# Reading an antibody interface with a molybdopterin synthase sulfur carrier subunit

The target is the molybdopterin synthase sulfur carrier subunit from Candidatus Lokiarchaeota: MLKDFNVINIKTSFLSLLADIVGKEEISLSFDSPLTIREILVLLSSMIGRNFEENIFSSMGTLNKYIILGINGKDIRRFDGLDSIIKDGDEISFLPAIAGG

Our starting binder is an antibody Fv: VH: QVQLVQSGAEVKKPGASVKVSCKAFGYTSPSYGIHWVRQAPGQGLEWVGWIFMNVPYANYAQKFQGRVTMTRDTSISTAYMELSRLRSDDTAVYYCARPEPYRYRLNIWGQGTMVTVSS VL: DIQMTQSPSSVSASVGDRVTIACRASESIRDFLNWYQQRPGKAPQLLIYAASNLASGVPSRFSGSGSGTDFTLTINSLQPEDFATYYCQQFSYSSSTFGGGTKLEIK

Here is the predicted structure of the unmutated complex.
């Protein structure tokens, strides 16, 4: 009897004003295969709704320039951007971009 | 290059169910999902819902909640829409459509499946 | 749900005319709006995405404008192949809504 393989559990966390839009500081997600960041963003947009979606995506489907996404504390631009693969145990963070610190 | 091919026309009686398939050819990665849109004769387009191909997650228009189920079989690149408790006003052409590449735009459409509900 | 209202529901025009079709959303959708063309017996075809961007292969006589709640599709110098029905669509991964359509008929 085959059991479920490739169950992937991740945590998404939302900081600052993004937590207010989502209504919570984190969401846990489970999948049966690895997904890209892009696919996870589409899923979150579908689950949370249009106000979240419009803060994350431009209408062209690109990442809003005022959003920073991190995988395990590192900006996705250090990897493959939205095509970065998410694996079991990863944490994805959503931050508003802040110029000048 | 990506094509969507749908199952053939169906004739059903009121109260029955219908399951329409939508198979992708020329598949490239990754799939973002399959939308279902229907059009009754002489009427406009009506969004039925959407299913995400890589996870078992779907959203349905409120009008169809409780009567529609969307599924997929990724091993054969096929999405399904099942509509139950059919009534005569469900008579329509049912289209599947998808964005390509990652975009909100529905630029790839199947040929449509006519579903006729009559007594 | 967001309601999309198209006007007019039909318009008669001649080859060479300029036609304007309007679409109004019940609440702001920013520029998350597409336009589709549908010829009789055919599947819809994407015409304009994100309010103002021409889809691949669409002639430049088509243009889209607007943001927020009010959107316009303009066809300059109508050609015989432009007589079809046009739909606007607000888009989202959580849900989507089409307008009621505008039928463009020859004279």
């Amino acid at each position: 009897m085959l059991k479920d393989f490739n169950v992937i559990n991740i945590k998404t966390s939302f900081l600052s004003l993004l937590a207010d839009i989502v209504g919570k500081e984190e969401i846990s997600l489970s999948f049966d295969s690895p997904l890209t960041i892009r696919e996870i963003l589409v899923l979150l947009s579908s689950m949370i709704g249009r106000n979240f979606e419009e803060n994350i995506f431009s209408s062209m489907g690109t990442l809003n320039k005022y959003i920073i996404l991190g995988i395990n504390g590192k900006d996705i631009r250090r990897f493959d951007g939205l095509d970065s693969i998410i694996k079991d145990g990863d944490e994805i963070s959503f931050l508003p971009a802040i110029a000048g610190g | 290059q990506v094509q969507l091919v749908q199952s053939g026309a169906e004739v059903k009686k009121p109260g029955a169910s219908v399951k329409v398939s939508c198979k992708a050819f020329g598949y490239t990665s990754p799939s973002y999902g399959i939308h279902w849109v229907r059009q009754a004769p002489g009427q406009g387009l009506e969004w039925v819902g959407w299913i995400f191909m890589n996870v078992p997650y779907a959203n349905y228009a409120q009008k169809f909640q409780g009567r529609v189920t969307m599924t997929r079989d990724t091993s054969i690149s096929t999405a399904y829409m099942e509509l139950s408790r059919l009534r005569s006003d469900d008579t329509a052409v049912y289209y599947c459509a998808r964005p390509e590449p990652y975009r909100y735009r529905l630029n790839i459409w199947g040929q449509g499946t006519m579903v006729t509900v009559s007594s | 749900d967001i309601q999309m209202t198209q006007s007019p529901s039909s318009v008669s025009a001649s080859v060479g005319d300029r036609v304007t079709i309007a679409c109004r959303a019940s609440e702001s959708i920013r520029d998350f709006l597409n336009w589709y063309q549908q010829r009789p017996g055919k599947a819809p075809q994407l015409l304009i995405y994100a309010a103002s961007n021409l889809a691949s292969g669409v002639p430049s006589r088509f243009s889209g404008s607007g943001s927020g709640t009010d959107f316009t599709l303009t066809i300059n110098s109508l050609q015989p192949e432009d007589f079809a029905t046009y739909y606007c669509q607000q888009f989202s991964y959580s849900s989507s809504t089409f307008g009621g359509g505008t039928k463009l008929e020859i004279k």

The site includes a helical face from Arg38 to Met47, with Phe31 and Leu35 alongside, a charged patch of Arg50, Glu53 and Glu54, and a loop from Phe57 to Gly61. Target residues carry no prefix, while H: and L: mark the binder's heavy and light chains, each numbered sequentially.

Nobody has made or assayed these binders, so every structure and outcome is computed. We compare each trial with the reference, the best design up to that point.

## 1. H:p.Asn54Lys

Where does H:p.Asn54Lys land relative to the starting design? Far above it, in the prediction.

In CDR-H2, H:Asn54 rests against Leu35. Lysine keeps that contact and also reaches Glu39, forming a salt bridge. Its hydrocarbon stem and charged tip probably suit a spot where a nonpolar residue adjoins an acid. This variant becomes the reference.

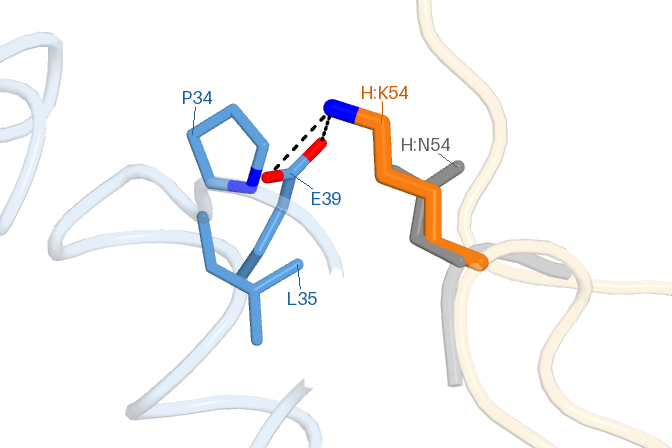
H:p.Asn54Lys is shown with the old side chain in gray, the new one in orange, and target Pro34, Leu35 and Glu39 in blue. Only one of the repeated predictions is pictured each time, with dashes for its possible hydrogen bonds; the description keeps to bonds found in a majority of the models.

## 2. H:p.Arg103Gly/L:p.Phe32Tyr

Is H:p.Arg103Gly/L:p.Phe32Tyr predicted to bind worse? Yes, far worse.

H:Arg103 only grazes Met60, while L:Phe32 lies against Glu54, Ser58 and Ser59. The variant cannot be placed reliably on the target. Glycine might make CDR-H3 too flexible, or the added hydroxyl might crowd the interface, but we cannot separate the two.

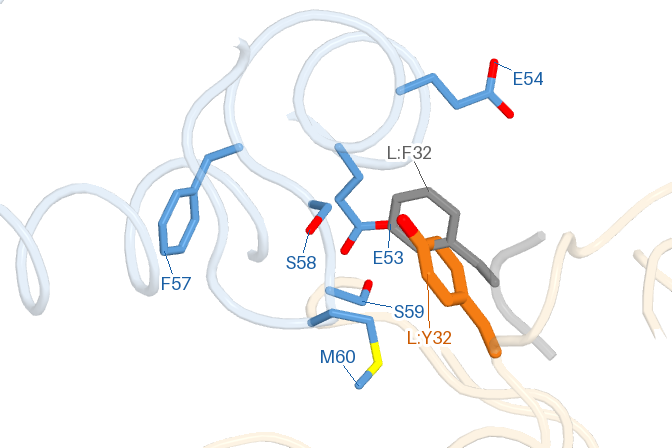
L:p.Phe32Tyr is shown beside target Glu53, Glu54 and Phe57 through Met60.

## 3. L:p.Ser92Pro

Would you expect L:p.Ser92Pro to loosen the binder's hold? Yes, the predicted hold loosens greatly.

L:Ser92 in CDR-L3 touches Arg50 and hydrogen-bonds to Glu53. Proline still meets Glu53 but cannot donate a hydrogen bond, and it constrains the backbone. Either effect could matter, especially as neighboring L:Tyr93 stops packing against Ser46.

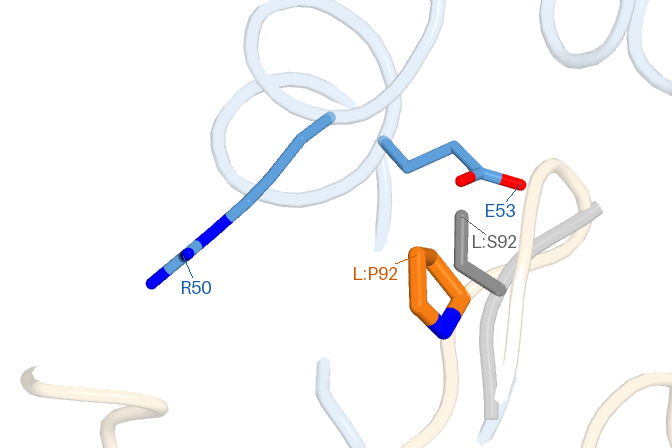
L:p.Ser92Pro is shown with target Arg50 and Glu53.

## 4. H:p.Tyr32Phe/H:p.Asn59Leu

Where does H:p.Tyr32Phe/H:p.Asn59Leu stand against the reference? It is predicted to fall far below.

H:Tyr32 in CDR-H1 contacts Arg38, Glu39 and Val42, and H:Asn59 in CDR-H2 hydrogen-bonds to the side chain and backbone of Ser46. Both substitutions remove polar groups. Leucine's inability to supply those bonds is a plausible cause, but with no dependable pose, either change could be responsible.

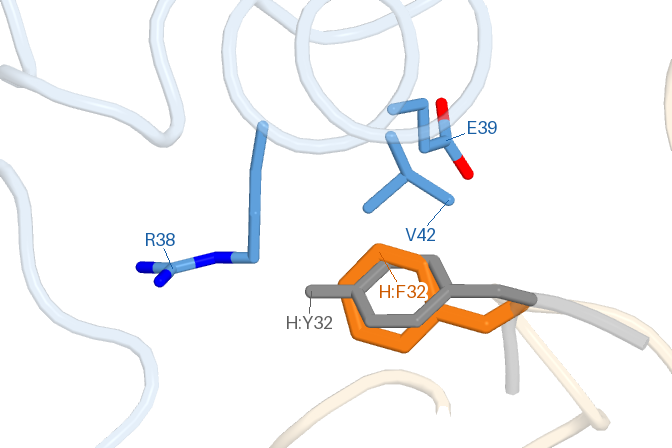
H:p.Tyr32Phe appears beside target Arg38, Glu39 and Val42.

## 5. H:p.Lys54Met/L:p.Asn53Tyr

Is H:p.Lys54Met/L:p.Asn53Tyr going to bind worse in the model? Yes, worse.

Methionine preserves the Leu35 contact but gives up the salt bridge to Glu39. In CDR-L2, tyrosine lies against Met60 as asparagine does. The missing charge is the likelier explanation, though the pairing leaves that uncertain.

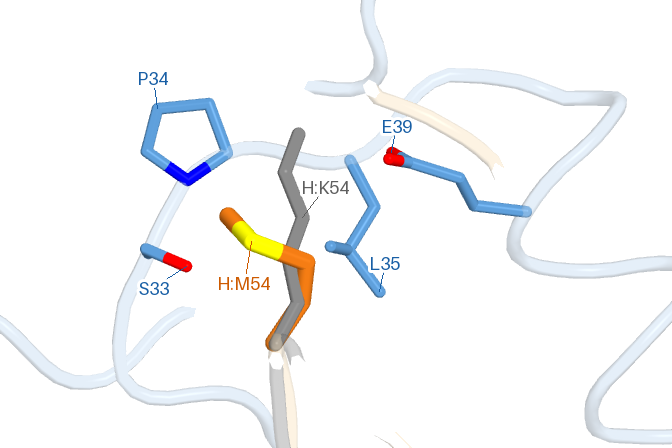
H:p.Lys54Met is shown with target Ser33, Pro34, Leu35 and Glu39.

## 6. H:p.Lys54Met/L:p.Tyr49Leu

Should we expect H:p.Lys54Met/L:p.Tyr49Leu to weaken the hold? Yes, the computed hold is much weaker.

Again the Glu39 salt bridge disappears, and H:Phe52 also loses touch with that acid. Leucine in place of framework residue L:Tyr49 still reaches Met60. The steeper fall might mean that an aromatic ring suits methionine better, but this substitution is not tested alone.

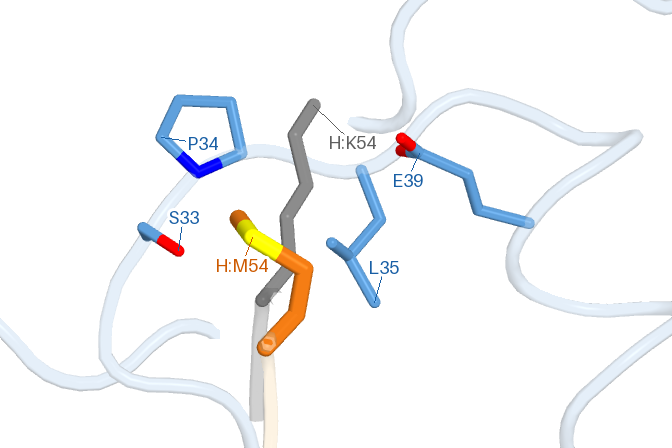
H:p.Lys54Met appears near target Leu35 and Glu39.

## 7. H:p.Asn59His/L:p.Tyr93His

Where does the prediction put H:p.Asn59His/L:p.Tyr93His? Far below the reference.

Both original residues hydrogen-bond to Ser46. L:Tyr93 does so through its backbone, which also bonds to Glu53, and it packs against Val42 and Ser46. Histidines may fit this shared spot poorly, but no trustworthy pose emerges to tell us how.

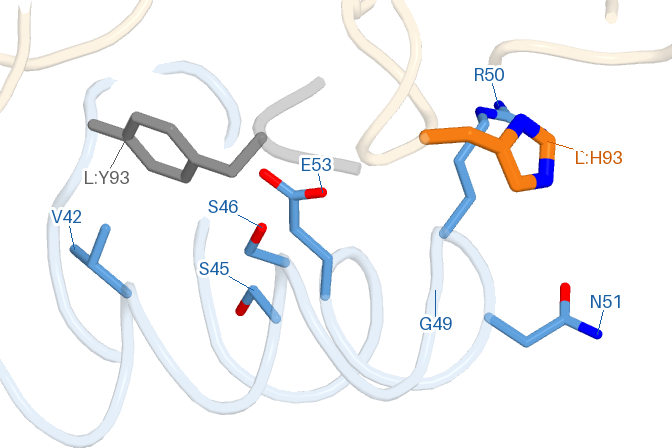
L:p.Tyr93His is laid onto the earlier design's pose, near target Val42, Ser46 and Glu53.

## 8. H:p.Tyr57Leu/L:p.Phe32His

Is H:p.Tyr57Leu/L:p.Phe32His expected to bind worse? Yes, much worse.

H:Tyr57 in CDR-H2 covers Leu43, Ser46 and Met47, while L:Phe32 in CDR-L1 covers Glu54, Ser58 and Ser59. Leucine lacks a flat ring, and histidine is smaller and more polar than phenylalanine. Lost packing is a reasonable guess, although the variant's placement is too uncertain to inspect.

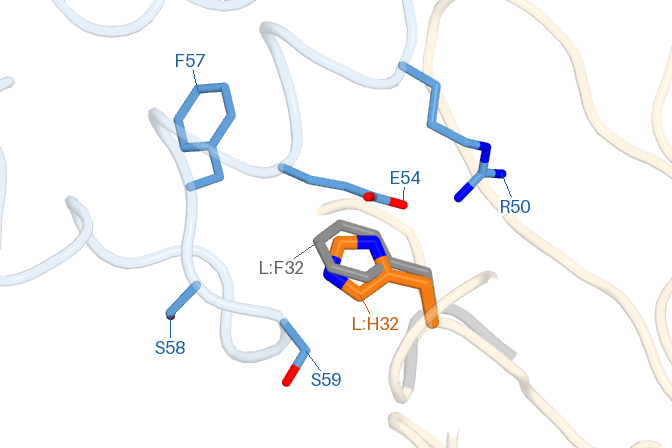
L:p.Phe32His is shown with target Arg50, Glu54 and Phe57 through Ser59.

## 9. L:p.Arg30His

Would you expect L:p.Arg30His to loosen the grip? Yes, the modelled grip loosens sharply.

L:Arg30 in CDR-L1 lies along Glu54 and hydrogen-bonds to its backbone. Histidine makes no lasting target contact, and H:Tyr104 also loses its packing against Phe57 and Ser59. Arginine's reach seems important here, perhaps helped by its charge.

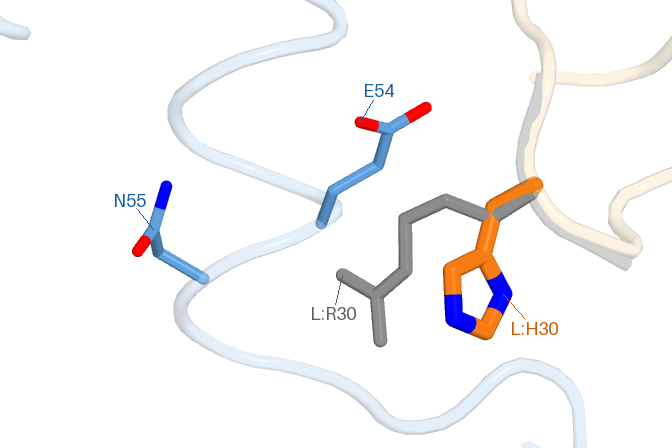
L:p.Arg30His appears beside target Glu54 and Asn55.

## 10. H:p.Tyr102Gly/H:p.Tyr104Leu

Where does H:p.Tyr102Gly/H:p.Tyr104Leu land? Below the reference, by prediction.

In CDR-H3, H:Tyr102 leans on Arg38, which glycine only brushes. H:Tyr104 hydrogen-bonds to Glu53 and fits against Phe57, Ser59 and Gly61, whereas leucine retains just a faint touch on Glu53. The contacts point toward H:104 as the costlier change, without proving it.

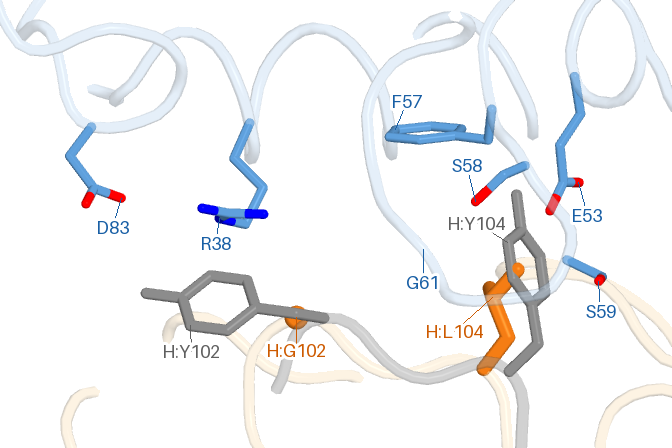
H:p.Tyr102Gly/H:p.Tyr104Leu is shown with target Arg38, Glu53, Phe57, Ser59 and Gly61.

## 11. H:p.Pro99Ala/H:p.Asn107Asp

Is H:p.Pro99Ala/H:p.Asn107Asp going to bind worse? No, it is predicted to bind better.

Neither CDR-H3 position holds a target contact before or after, so direct contacts do not explain this. Elsewhere, H:Ser31 gains a hydrogen bond to Glu39, and H:Trp50 and H:Tyr57 gain bonds to Ser46, while some packing around Arg38 and Val42 is lost. A changed loop base may reseat the heavy chain. Both substitutions enter the reference.

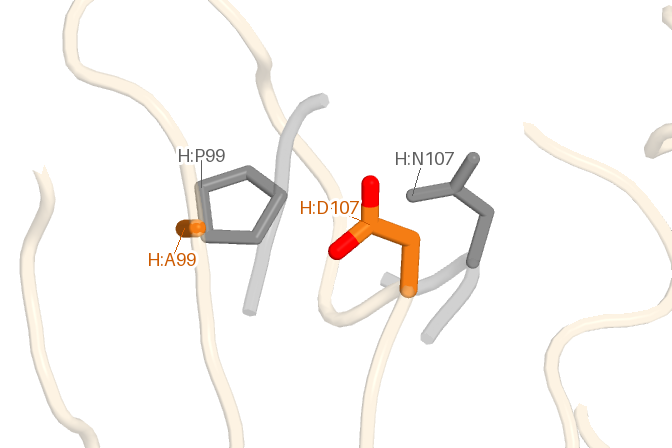
H:p.Pro99Ala/H:p.Asn107Asp is shown with no target residue near enough to draw.

## 12. H:p.Asn59Thr/L:p.Ile29Arg

Would you expect H:p.Asn59Thr/L:p.Ile29Arg to loosen the hold? No, the predicted hold is about unchanged.

Threonine keeps a hydrogen bond to the Ser46 side chain but loses the backbone bond. L:Ile29 barely reaches Arg50 and Glu54; arginine forms a salt bridge with Glu54 but also presses against the like-charged Arg50, whose bond with L:Ser28 disappears. Gains and costs may cancel. The reference stays.

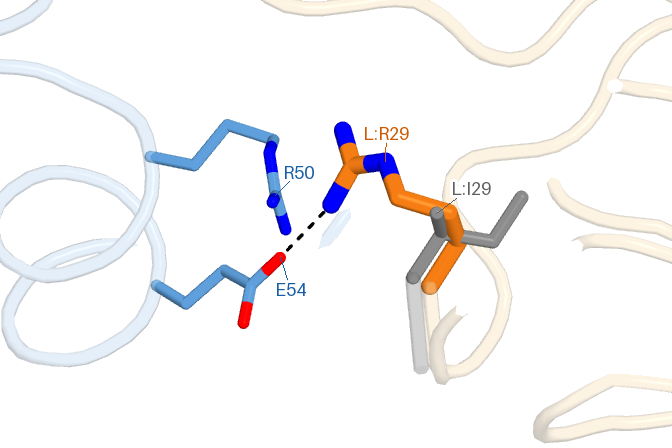
L:p.Ile29Arg appears with target Arg50 and Glu54.

## 13. H:p.Pro101Ile/H:p.Tyr102Gly

Where does H:p.Pro101Ile/H:p.Tyr102Gly sit relative to the reference? Above it, in the computation.

H:Pro101 touches Glu39 and Val42. Isoleucine keeps both and adds Arg38, where glycine at H:102 now makes only glancing contact. A branched nonpolar side chain may cover this helix better, or glycine may let the loop settle. We carry both forward.

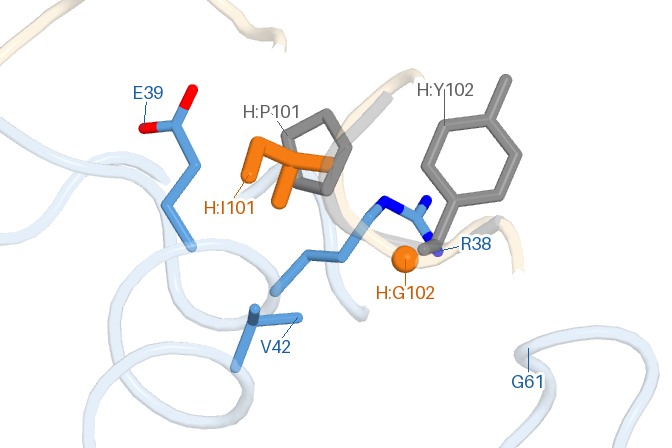
H:p.Pro101Ile/H:p.Tyr102Gly is shown with target Arg38, Glu39, Val42 and Gly61.

## 14. L:p.Tyr93Leu

Is L:p.Tyr93Leu predicted to bind worse? No, about equally well.

Leucine retains the packing against Val42 and Ser46, along with the backbone hydrogen bonds to Ser46 and Glu53. This CDR-L3 position apparently needs neither the ring nor the hydroxyl. The reference keeps tyrosine.

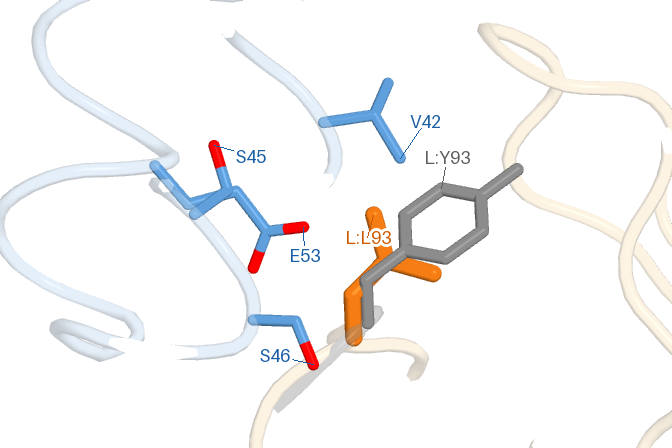
L:p.Tyr93Leu appears beside target Val42, Ser45, Ser46 and Glu53.

## 15. H:p.Val55Leu/H:p.Tyr104Lys

Should H:p.Val55Leu/H:p.Tyr104Lys loosen the hold? No, the modelled hold stays much the same.

Leucine meets Phe31 and Leu35 just as valine does. Lysine replaces tyrosine's hydrogen bond to Glu53 with a salt bridge and still lies against Phe57 and Ser59. Set beside trial 10, this suggests that H:104 benefits from length and a polar tip. Neither substitution is retained.

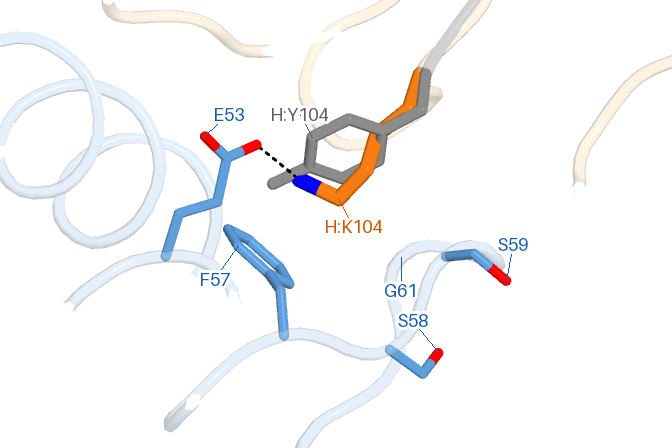
H:p.Tyr104Lys is shown with target Glu53, Phe57, Ser58, Ser59 and Gly61.

## 16. H:p.Gly102Tyr

Where does H:p.Gly102Tyr land? It is predicted to be on par with the reference.

The restored tyrosine takes over the Arg38 contact from H:Ile101. Since either residue serves at H:102, the gain in trial 13 probably comes from isoleucine. Glycine stays in the reference.

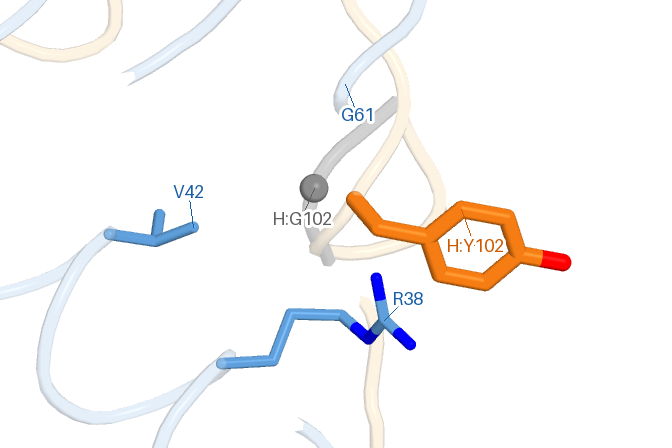
H:p.Gly102Tyr appears near target Arg38, Val42 and Gly61.

## 17. L:p.Glu27Trp

Is L:p.Glu27Trp going to bind worse? No, predicted binding is about equal.

L:Glu27 in CDR-L1 forms a salt bridge with Arg50, whereas tryptophan finds no stable contact. Meanwhile, L:Arg30 gains a hydrogen bond to the Phe57 backbone. That bond may compensate, or the bridge may contribute little. The reference is unchanged.

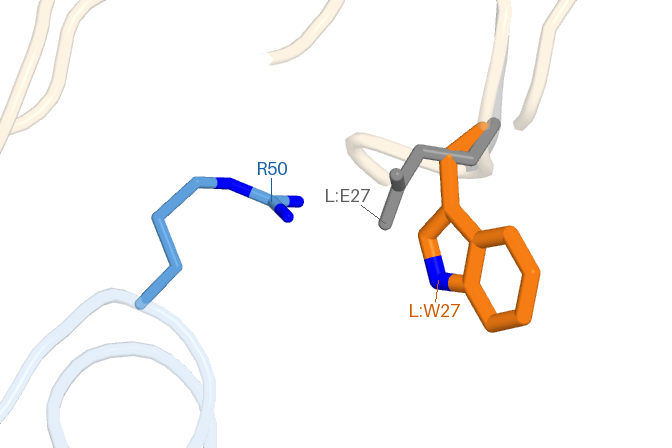
L:p.Glu27Trp is shown with target Arg50.

## What does this target want from a binder?

The best design in the series comes from trial 13 and is predicted to be far better than the start, with a confidently modelled interface. It carries H:p.Asn54Lys/H:p.Pro99Ala/H:p.Pro101Ile/H:p.Tyr102Gly/H:p.Asn107Asp.

Its sequence is: VH: QVQLVQSGAEVKKPGASVKVSCKAFGYTSPSYGIHWVRQAPGQGLEWVGWIFMKVPYANYAQKFQGRVTMTRDTSISTAYMELSRLRSDDTAVYYCARAEIGRYRLDIWGQGTMVTVSS VL: DIQMTQSPSSVSASVGDRVTIACRASESIRDFLNWYQQRPGKAPQLLIYAASNLASGVPSRFSGSGSGTDFTLTINSLQPEDFATYYCQQFSYSSSTFGGGTKLEIK

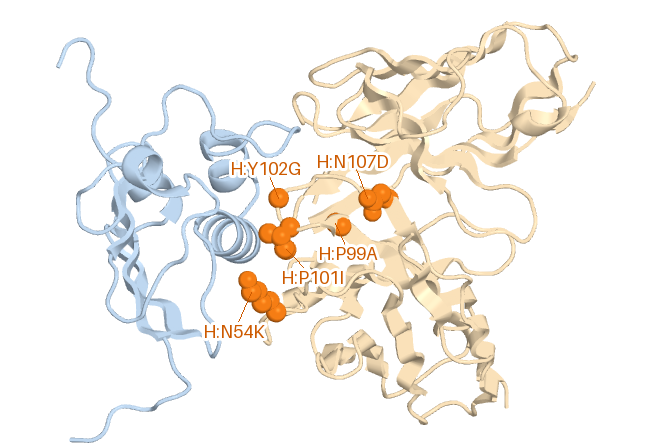
The final complex shows the target in pale blue and the binder in pale orange, with side chains that differ from the start as orange spheres.

Along the helical face, the predictions favor a long, positive side chain at H:54 for Glu39 and a branched nonpolar one at H:101. Ser46 is surrounded by aromatic H:Trp50 and H:Tyr57 and a small hydrogen-bonding residue at H:59. Away from the target, H:Ala99 and H:Asp107 are favored as a pair.

At the acidic patch, they favor hydrogen-bond donors: serine at L:92 and tyrosine or lysine at H:104 for Glu53, and arginine at L:30 for the Glu54 backbone. There is some freedom at H:102, L:27 and L:93, where tyrosine, tryptophan and leucine, respectively, change little.

They argue against proline at L:92, histidine at L:30 and loss of the charge at H:54. Replacing L:Phe32, L:Tyr49 or H:Tyr57, or putting leucine or histidine at H:59, also looks risky, although that evidence comes only from paired substitutions.